The target was a transcriptional regulator from Candidatus Beckwithbacteria.

Target sequence, possibly a single domain of the protein: MIYSQYLKERFKDPRFEKLILEHPERYQVAIAIIKTRFRKGWSQRYLAKKAKTTQAVISRVENMNVDSTVRLIRKIAVALGKRLEISFVFPA

Starting nanobody (VHH) sequence: EVQLVESGGGVVQPGGSLRLSCVASRISISLLGMAWYRQTPGNQRDWLATISIRGSTNYADSVKGRFTVSRDNAKNTVYLQMNSLRPEDTALYYCRDQILEYWGQGTLVTVSS

The predicted pose of the binder on its target:
Amino acid sequence: MIYSQYLKERFKDPRFEKLILEHPERYQVAIAIIKTRFRKGWSQRYLAKKAKTTQAVISRVENMNVDSTVRLIRKIAVALGKRLEISFVFPA
Amino acid sequence: EVQLVESGGGVVQPGGSLRLSCVASRISISLLGMAWYRQTPGNQRDWLATISIRGSTNYADSVKGRFTVSRDNAKNTVYLQMNSLRPEDTALYYCRDQILEYWGQGTLVTVSS
Repeated sequence: MIYSQYLKERFKDPRFEKLILEHPERYQVAIAIIKTRFRKGWSQRYLAKKAKTTQAVISRVENMNVDSTVRLIRKIAVALGKRLEISFVFPA
Repeated sequence: EVQLVESGGGVVQPGGSLRLSCVASRISISLLGMAWYRQTPGNQRDWLATISIRGSTNYADSVKGRFTVSRDNAKNTVYLQMNSLRPEDTALYYCRDQILEYWGQGTLVTVSS
């Protein structure tokens, strides 16, 4: 299953849509993690092992159920072979 | 299946304007960030503009001030208004959703005297 099919199933849940609109920054983090994890063929449990955390933590981040610390997001990014970069942009 | 369809390309003289449209099907663009890219033969696709799910916009330096991205959620359509067109703007123009990463088929813009 490719990640776009996974996300289309998640979009069927109106609670997921609400979280996207209320927490666009959580959504950006979740998408980056899901996309990269799927490209590697990794489960949430395997990513949790690589990031030295739990599957429950990965699940909460991917479901946008928590404001994650920068430290946690960086640990996950490094486990995925990525570098975390954060910028502040002018408002629309 | 999710589809993105661009339209509005054509031939225009330097200094002219065009408005491109990208209509999405089977998913609401309000859940997606949308972006415009262009490609010349033999080159990679270049990013031009992004509109976020909250409506904030960002532009490549090469088009800032000349191109404007906007959207109409009711029509499930994103637009690229292109003003002050130059010969170097000649390219195949694509829209892309930033979440599912689908591409449209592209619409050709030719700027020539």

Nothing here was measured at the bench, and every structure and outcome is a computed prediction.

The first variant, E101T, ranked worse than the starting design. In the binder's CDR3, E101 had rested against target Y3 and formed salt bridges with target K35 and R39. Threonine is shorter and uncharged, and the variant could not be placed on the target with confidence, which suggested that the charge pairing helped anchor the loop.

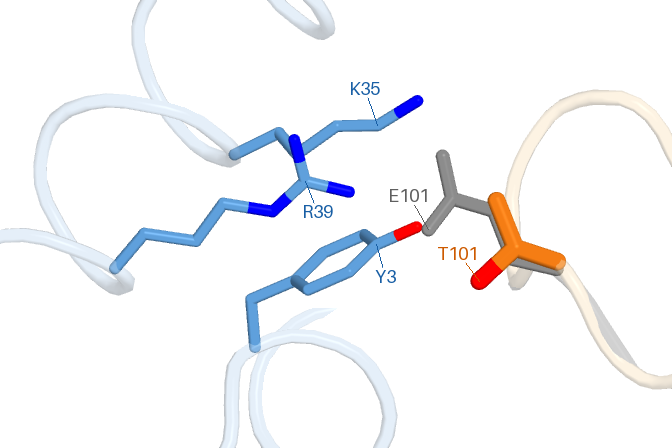
E101T overlaid on the earlier pose, with the old side chain gray, the new one orange, and target Y3, K35 and R39 blue. The close-ups each come from a single predicted structure, whose polar contacts are dashed; only those that persist from model to model count as bonds in the text.

L100G, at the neighbouring CDR3 position, scored below the starting design. The leucine had lain against target L7, K8 and F11 along a helix, and without it no reliable binding mode emerged. Glycine probably left this largely nonpolar surface uncovered, and may also have loosened the loop.

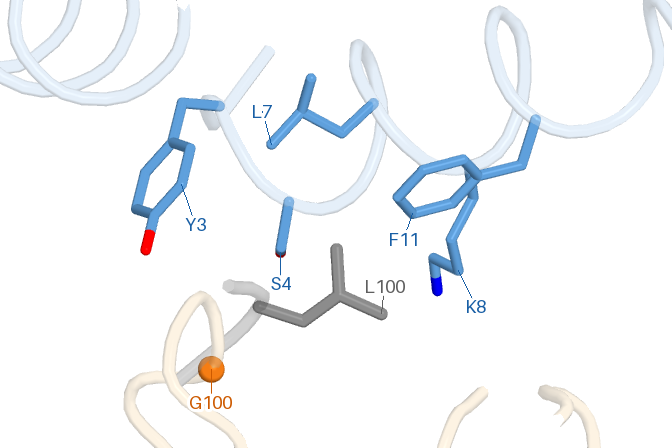
L100G overlaid on the earlier pose, with target Y3, S4, L7, K8 and F11.

E101V was predicted to be harmful. Valine could in principle preserve a nonpolar contact with target Y3, but it has no charge to offer target K35 and R39. The modelled complex became uncertain, so hydrophobic contact alone appeared to be a poor substitute for glutamate.

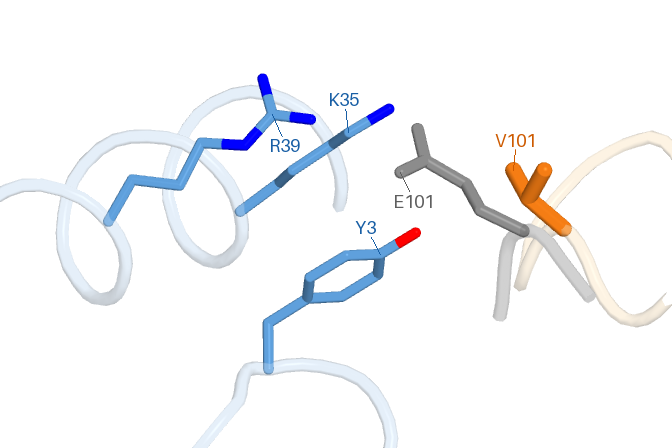
E101V beside target Y3, K35 and R39.

The double change I53K+L100Y was inferior by the score. Binder I53 in CDR2 had leaned on target Y27, while binder L100 had covered target L7, K8 and F11. The variant had no dependable placement. A charge beside the aromatic ring or a bulky ring against the helix could have been responsible, but the effects were not separated.

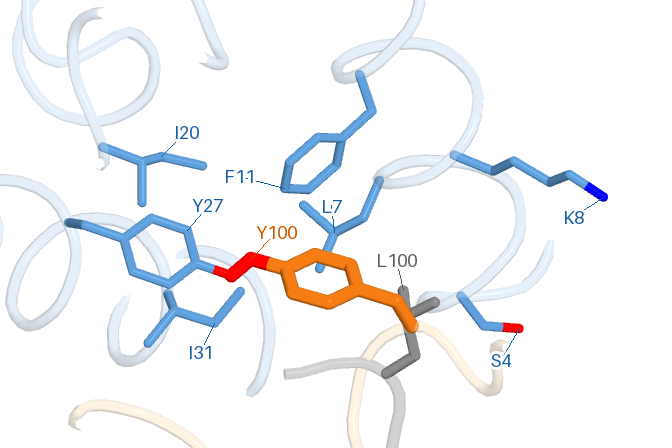
L100Y with target S4, L7, K8, F11, I20, Y27 and I31.

L100M ranked about level with the starting design and was not kept. Methionine retained the leucine's contacts with target L7, K8 and F11 and also reached target S4. A flexible hydrophobic side chain of similar size apparently served the same purpose, with no clear gain from its extra reach.

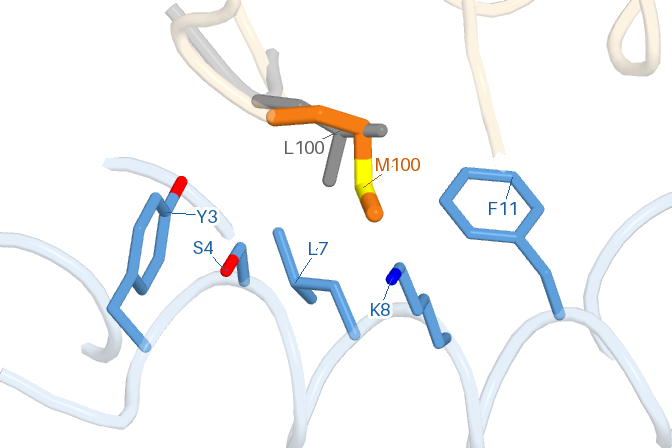
L100M against target Y3, S4, L7, K8 and F11.

In CDR2, I53V+G55M was predicted to be harmless but no improvement. The shorter valine only grazed target Y27, while methionine brushed target A92 from a position that had made no lasting contact. Either both changes mattered little or a small loss offset a small gain. Neither was carried forward.

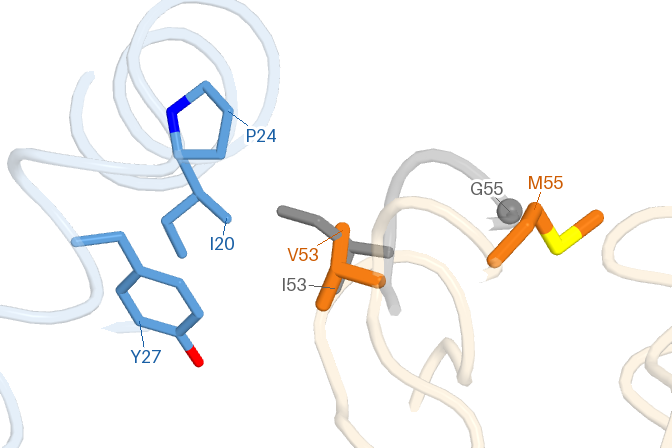
I53V+G55M with target I20, P24 and Y27.

L31N, in CDR1, ranked worse. Binder L31 had set its side chain against target E17 and hydrogen-bonded through its backbone to target Y27. Asparagine has the same backbone groups, yet the binder's position became doubtful. The likely cause was the exchange of a nonpolar side chain for an amide, which is costly to remove from water.

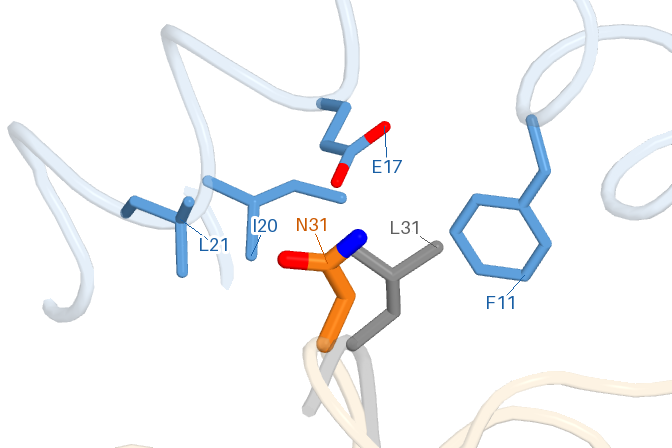
L31N overlaid on the earlier pose, with target F11, E17, I20 and L21.

The charge reversal E101R scored below the starting design. It put a positive side chain where glutamate had paired with target K35 and R39, and no convincing complex was predicted. Repulsion plausibly added to the loss of the salt bridges.

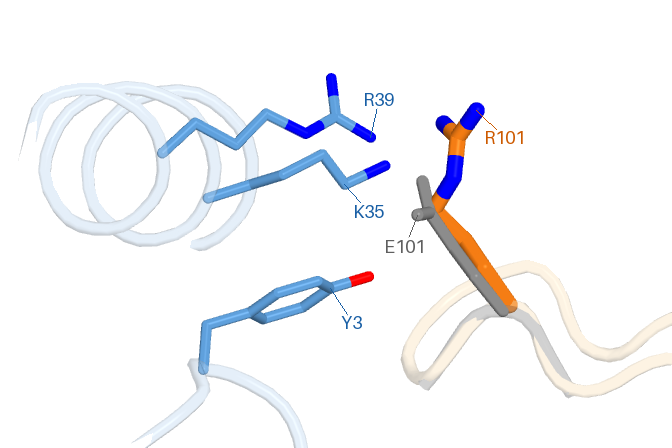
E101R overlaid on the earlier pose, with target Y3, K35 and R39.

G33A+E101D was predicted to be harmful, and left the binder without a settled orientation. Aspartate keeps the negative charge but is one methylene shorter, perhaps too short to engage target K35 and R39 together. Binder G33 in CDR1 had made no consistent target contact, although a methyl group there could have disturbed the loop. Neither change could be blamed alone.

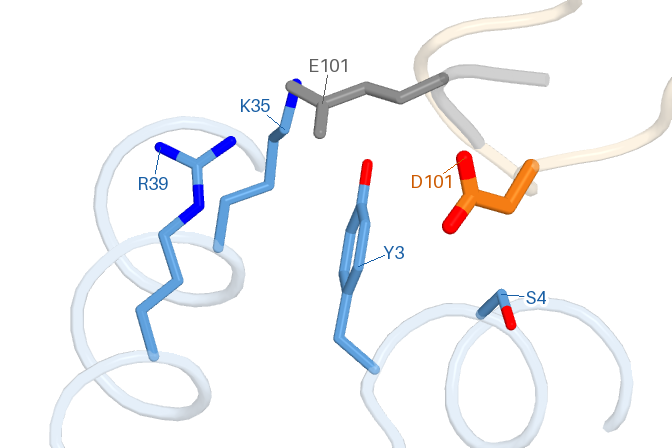
E101D with target Y3, S4, K35 and R39.

S56T left the ranking essentially unchanged and was set aside. The CDR2 serine had no persistent partner on the target, and threonine just reached A92 at the end of the target chain. One added methyl group seemed to bury too little surface to matter.

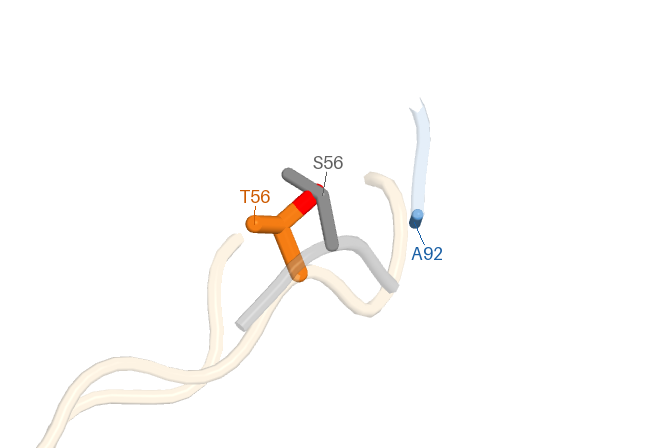
S56T near target A92.

L31I+I99V ranked better and became the best design so far. In CDR1, the new isoleucine kept the contact with target E17 and the backbone hydrogen bond to target Y27, and it also nestled against target F11 and I20. In CDR3, valine still touched target F11 but lacked the old isoleucine's contact with target I31 and its backbone hydrogen bond to target Y3. A closer hydrophobic fit in CDR1 was a plausible explanation, although neither change was tested alone.

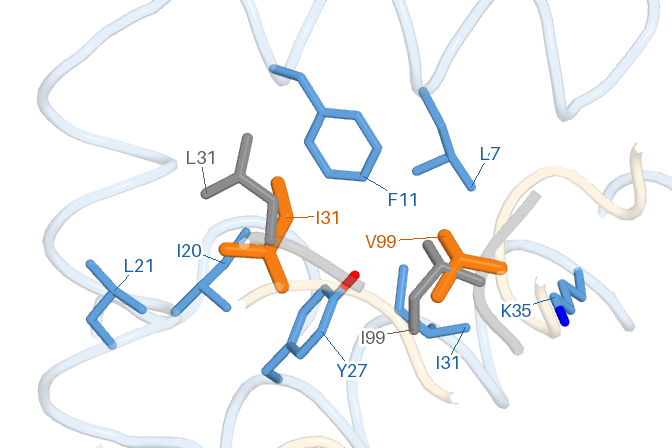
L31I+I99V with target L7, F11, I20, L21, Y27, I31 and K35.

Made on this new background, Q98L+V99I scored below the best design so far. The backbone hydrogen bond of binder residue 98 moved from target K35 to target Y3, and the restored isoleucine met target I31 where valine had met target F11. Binder E101 gained contact and a hydrogen bond with target S4 but lost its salt bridge to target K35. Binder R54 also parted from target P24, and binder L100 from target S4. Together the changes seemed to shift CDR3 into a less favorable position.

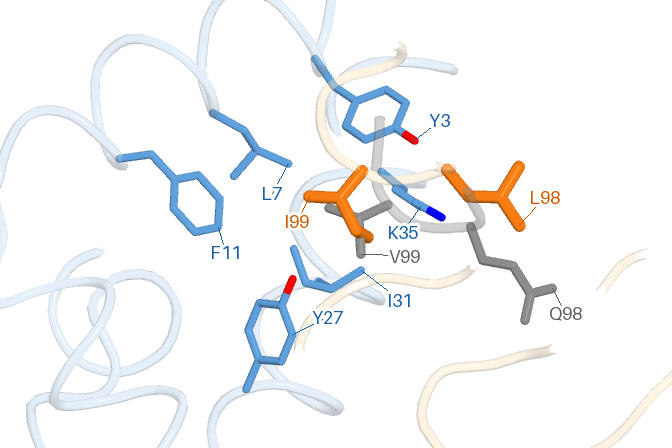
Q98L+V99I with target Y3, L7, F11, Y27, I31 and K35.

Q98E was superior by the score and was carried forward. Glutamate made the same backbone hydrogen bond to target K35 as glutamine had, so the contacts did not explain the gain. An added negative charge near that lysine may have supplied longer-range attraction with almost no change in shape.

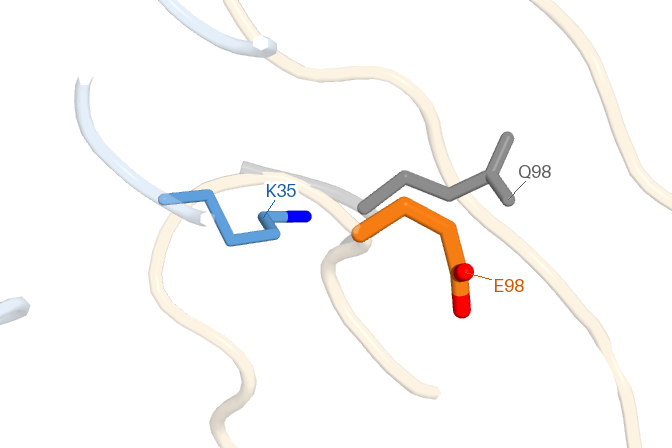
Q98E beside target K35.

I27N ranked far worse than the best design so far. Binder I27 in CDR1 had rested on target F11, the ring also contacted by binder residues 31, 99 and 100. With asparagine, the prediction no longer settled on a trustworthy arrangement. A polar amide probably disrupted the hydrophobic cluster around this phenylalanine.

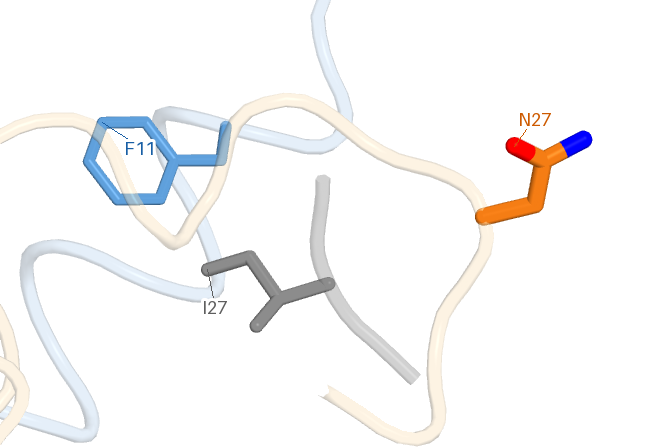
I27N overlaid on the earlier pose, with target F11.

S56I was predicted to be helpful and was kept. Whereas serine had by now only skimmed target A92, isoleucine lay against target V89, P91 and A92. A salt bridge between binder framework residue E1 and target K8 was also gained. The target's nonpolar tail appeared to reward a side chain larger and more hydrophobic than serine or the threonine tried earlier.

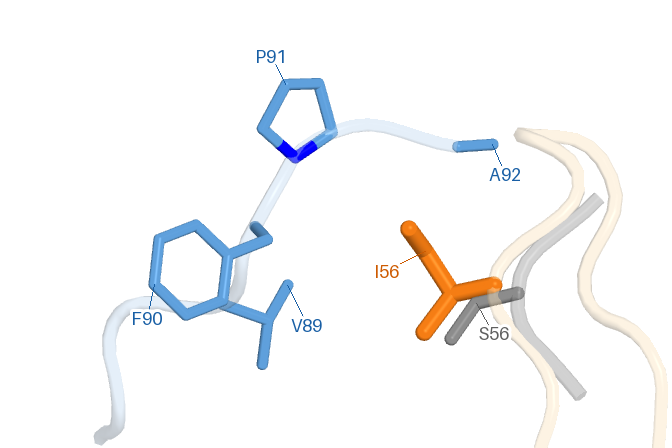
S56I with target V89, F90, P91 and A92.

S30R+R54I scored above the best design so far and replaced it. In CDR1, serine had made only glancing contact with target L21, whereas arginine lay along that leucine and formed a salt bridge with target E17. In CDR2, isoleucine kept the old arginine's contact with target P24 but gave up its salt bridge to target E25. Binder I53 now also reached target P24, and binder V99 reached target I31. The new charge pair and broader nonpolar contact may have outweighed the loss, but each change's share was unknown.

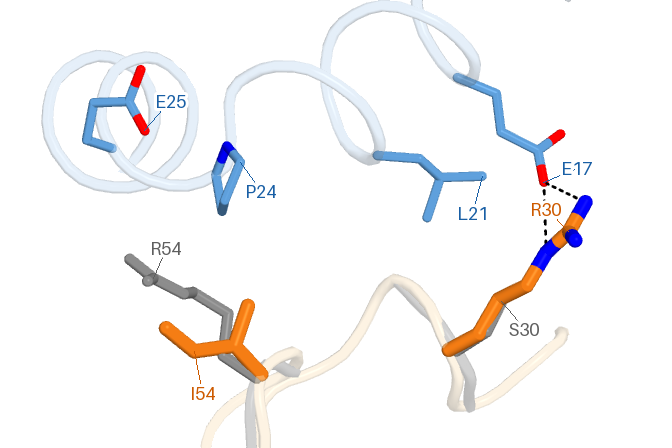
S30R+R54I with target E17, L21, P24 and E25.

R30I+E101D was far inferior by the score. Isoleucine at binder position 30 stayed against target L21 but could not pair with target E17. Aspartate hydrogen-bonded to target Y3, remained in contact with it and kept the salt bridge to target K35, but lost the one to target R39. Binder V99 also lost its contact with target I31 and a backbone hydrogen bond to target Y3 that it had regained. Weaker charge pairing in both loops probably contributed to the large drop.

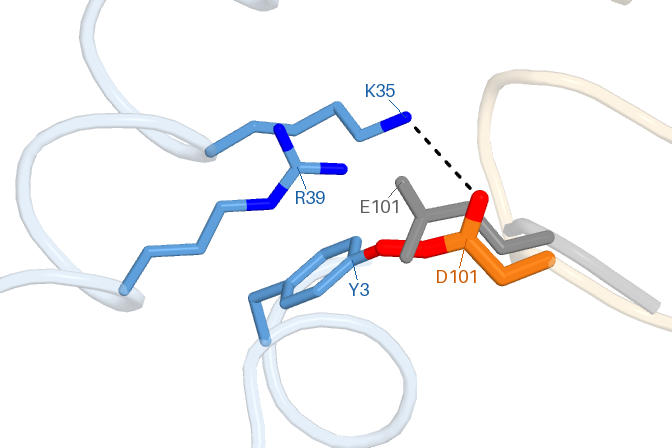
E101D beside target Y3, K35 and R39.

N58K scored about the same as the best design so far and was not adopted. Neither asparagine nor lysine at this CDR2 position held a stable contact with the target, consistent with a site outside the interface.

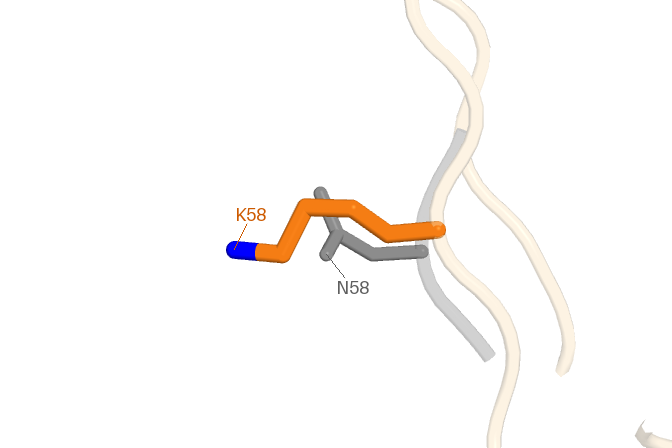
N58K, with no target residue near enough to be drawn.

I53A+E101R ranked far worse, and no credible placement was found for it. Alanine removed most of the side chain that had touched target P24 and Y27, while arginine reversed the charge facing target K35 and R39. E101R had already been harmful alone on the starting design, so it probably contributed here. Any added cost of I53A remained unresolved.

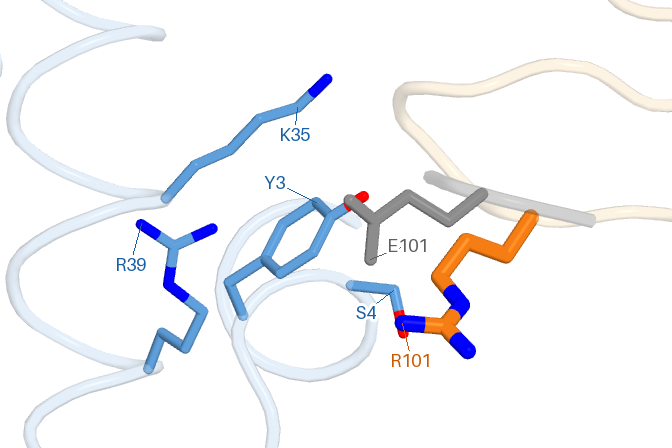
E101R with target Y3, S4, K35 and R39.

The best design overall carried S30R+L31I+R54I+S56I+Q98E+I99V. It ranked far better than the starting design, and its interface was predicted with confidence.

Final sequence: EVQLVESGGGVVQPGGSLRLSCVASRISIRILGMAWYRQTPGNQRDWLATISIIGITNYADSVKGRFTVSRDNAKNTVYLQMNSLRPEDTALYYCRDEVLEYWGQGTLVTVSS

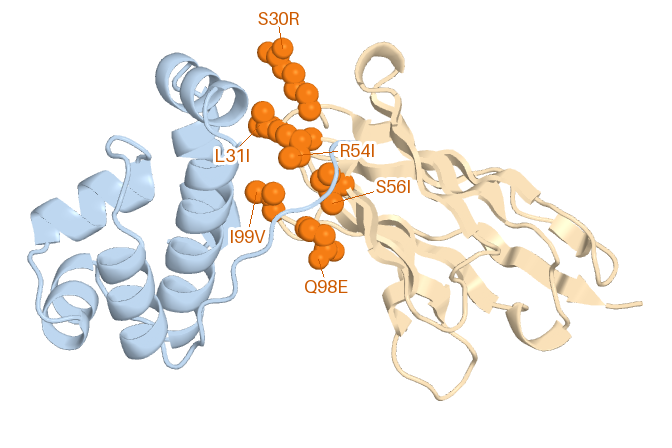
The final complex, with the target pale blue, the binder pale orange, and side chains that differ from the start as orange spheres.

Against this target, the predictions favor a binder that surrounds target F11 with nonpolar side chains. Binder I27, I31, V99 and L100 filled that role, with methionine an acceptable alternative at position 100. They also favor a hydrophobic CDR2, with binder I53 against target P24 and Y27, binder I54 against target P24, and binder I56 on the target's tail at V89 and A92.

Around these patches, the favored charges complement the target's. Glutamate at binder position 101 reached both target K35 and R39, and every variant that replaced it ranked worse. Another glutamate at binder position 98 helped, and arginine at binder position 30, introduced together with I54, paired with target E17.

The predictions argue against asparagine at binder positions 27 and 31, glycine at 100, and neutral or positive residues at 101. Even aspartate at 101 looked unfavorable, although it was tried only alongside other changes. The changes tried at binder positions 55 and 58, which made little or no contact with the target, brought no predicted gain.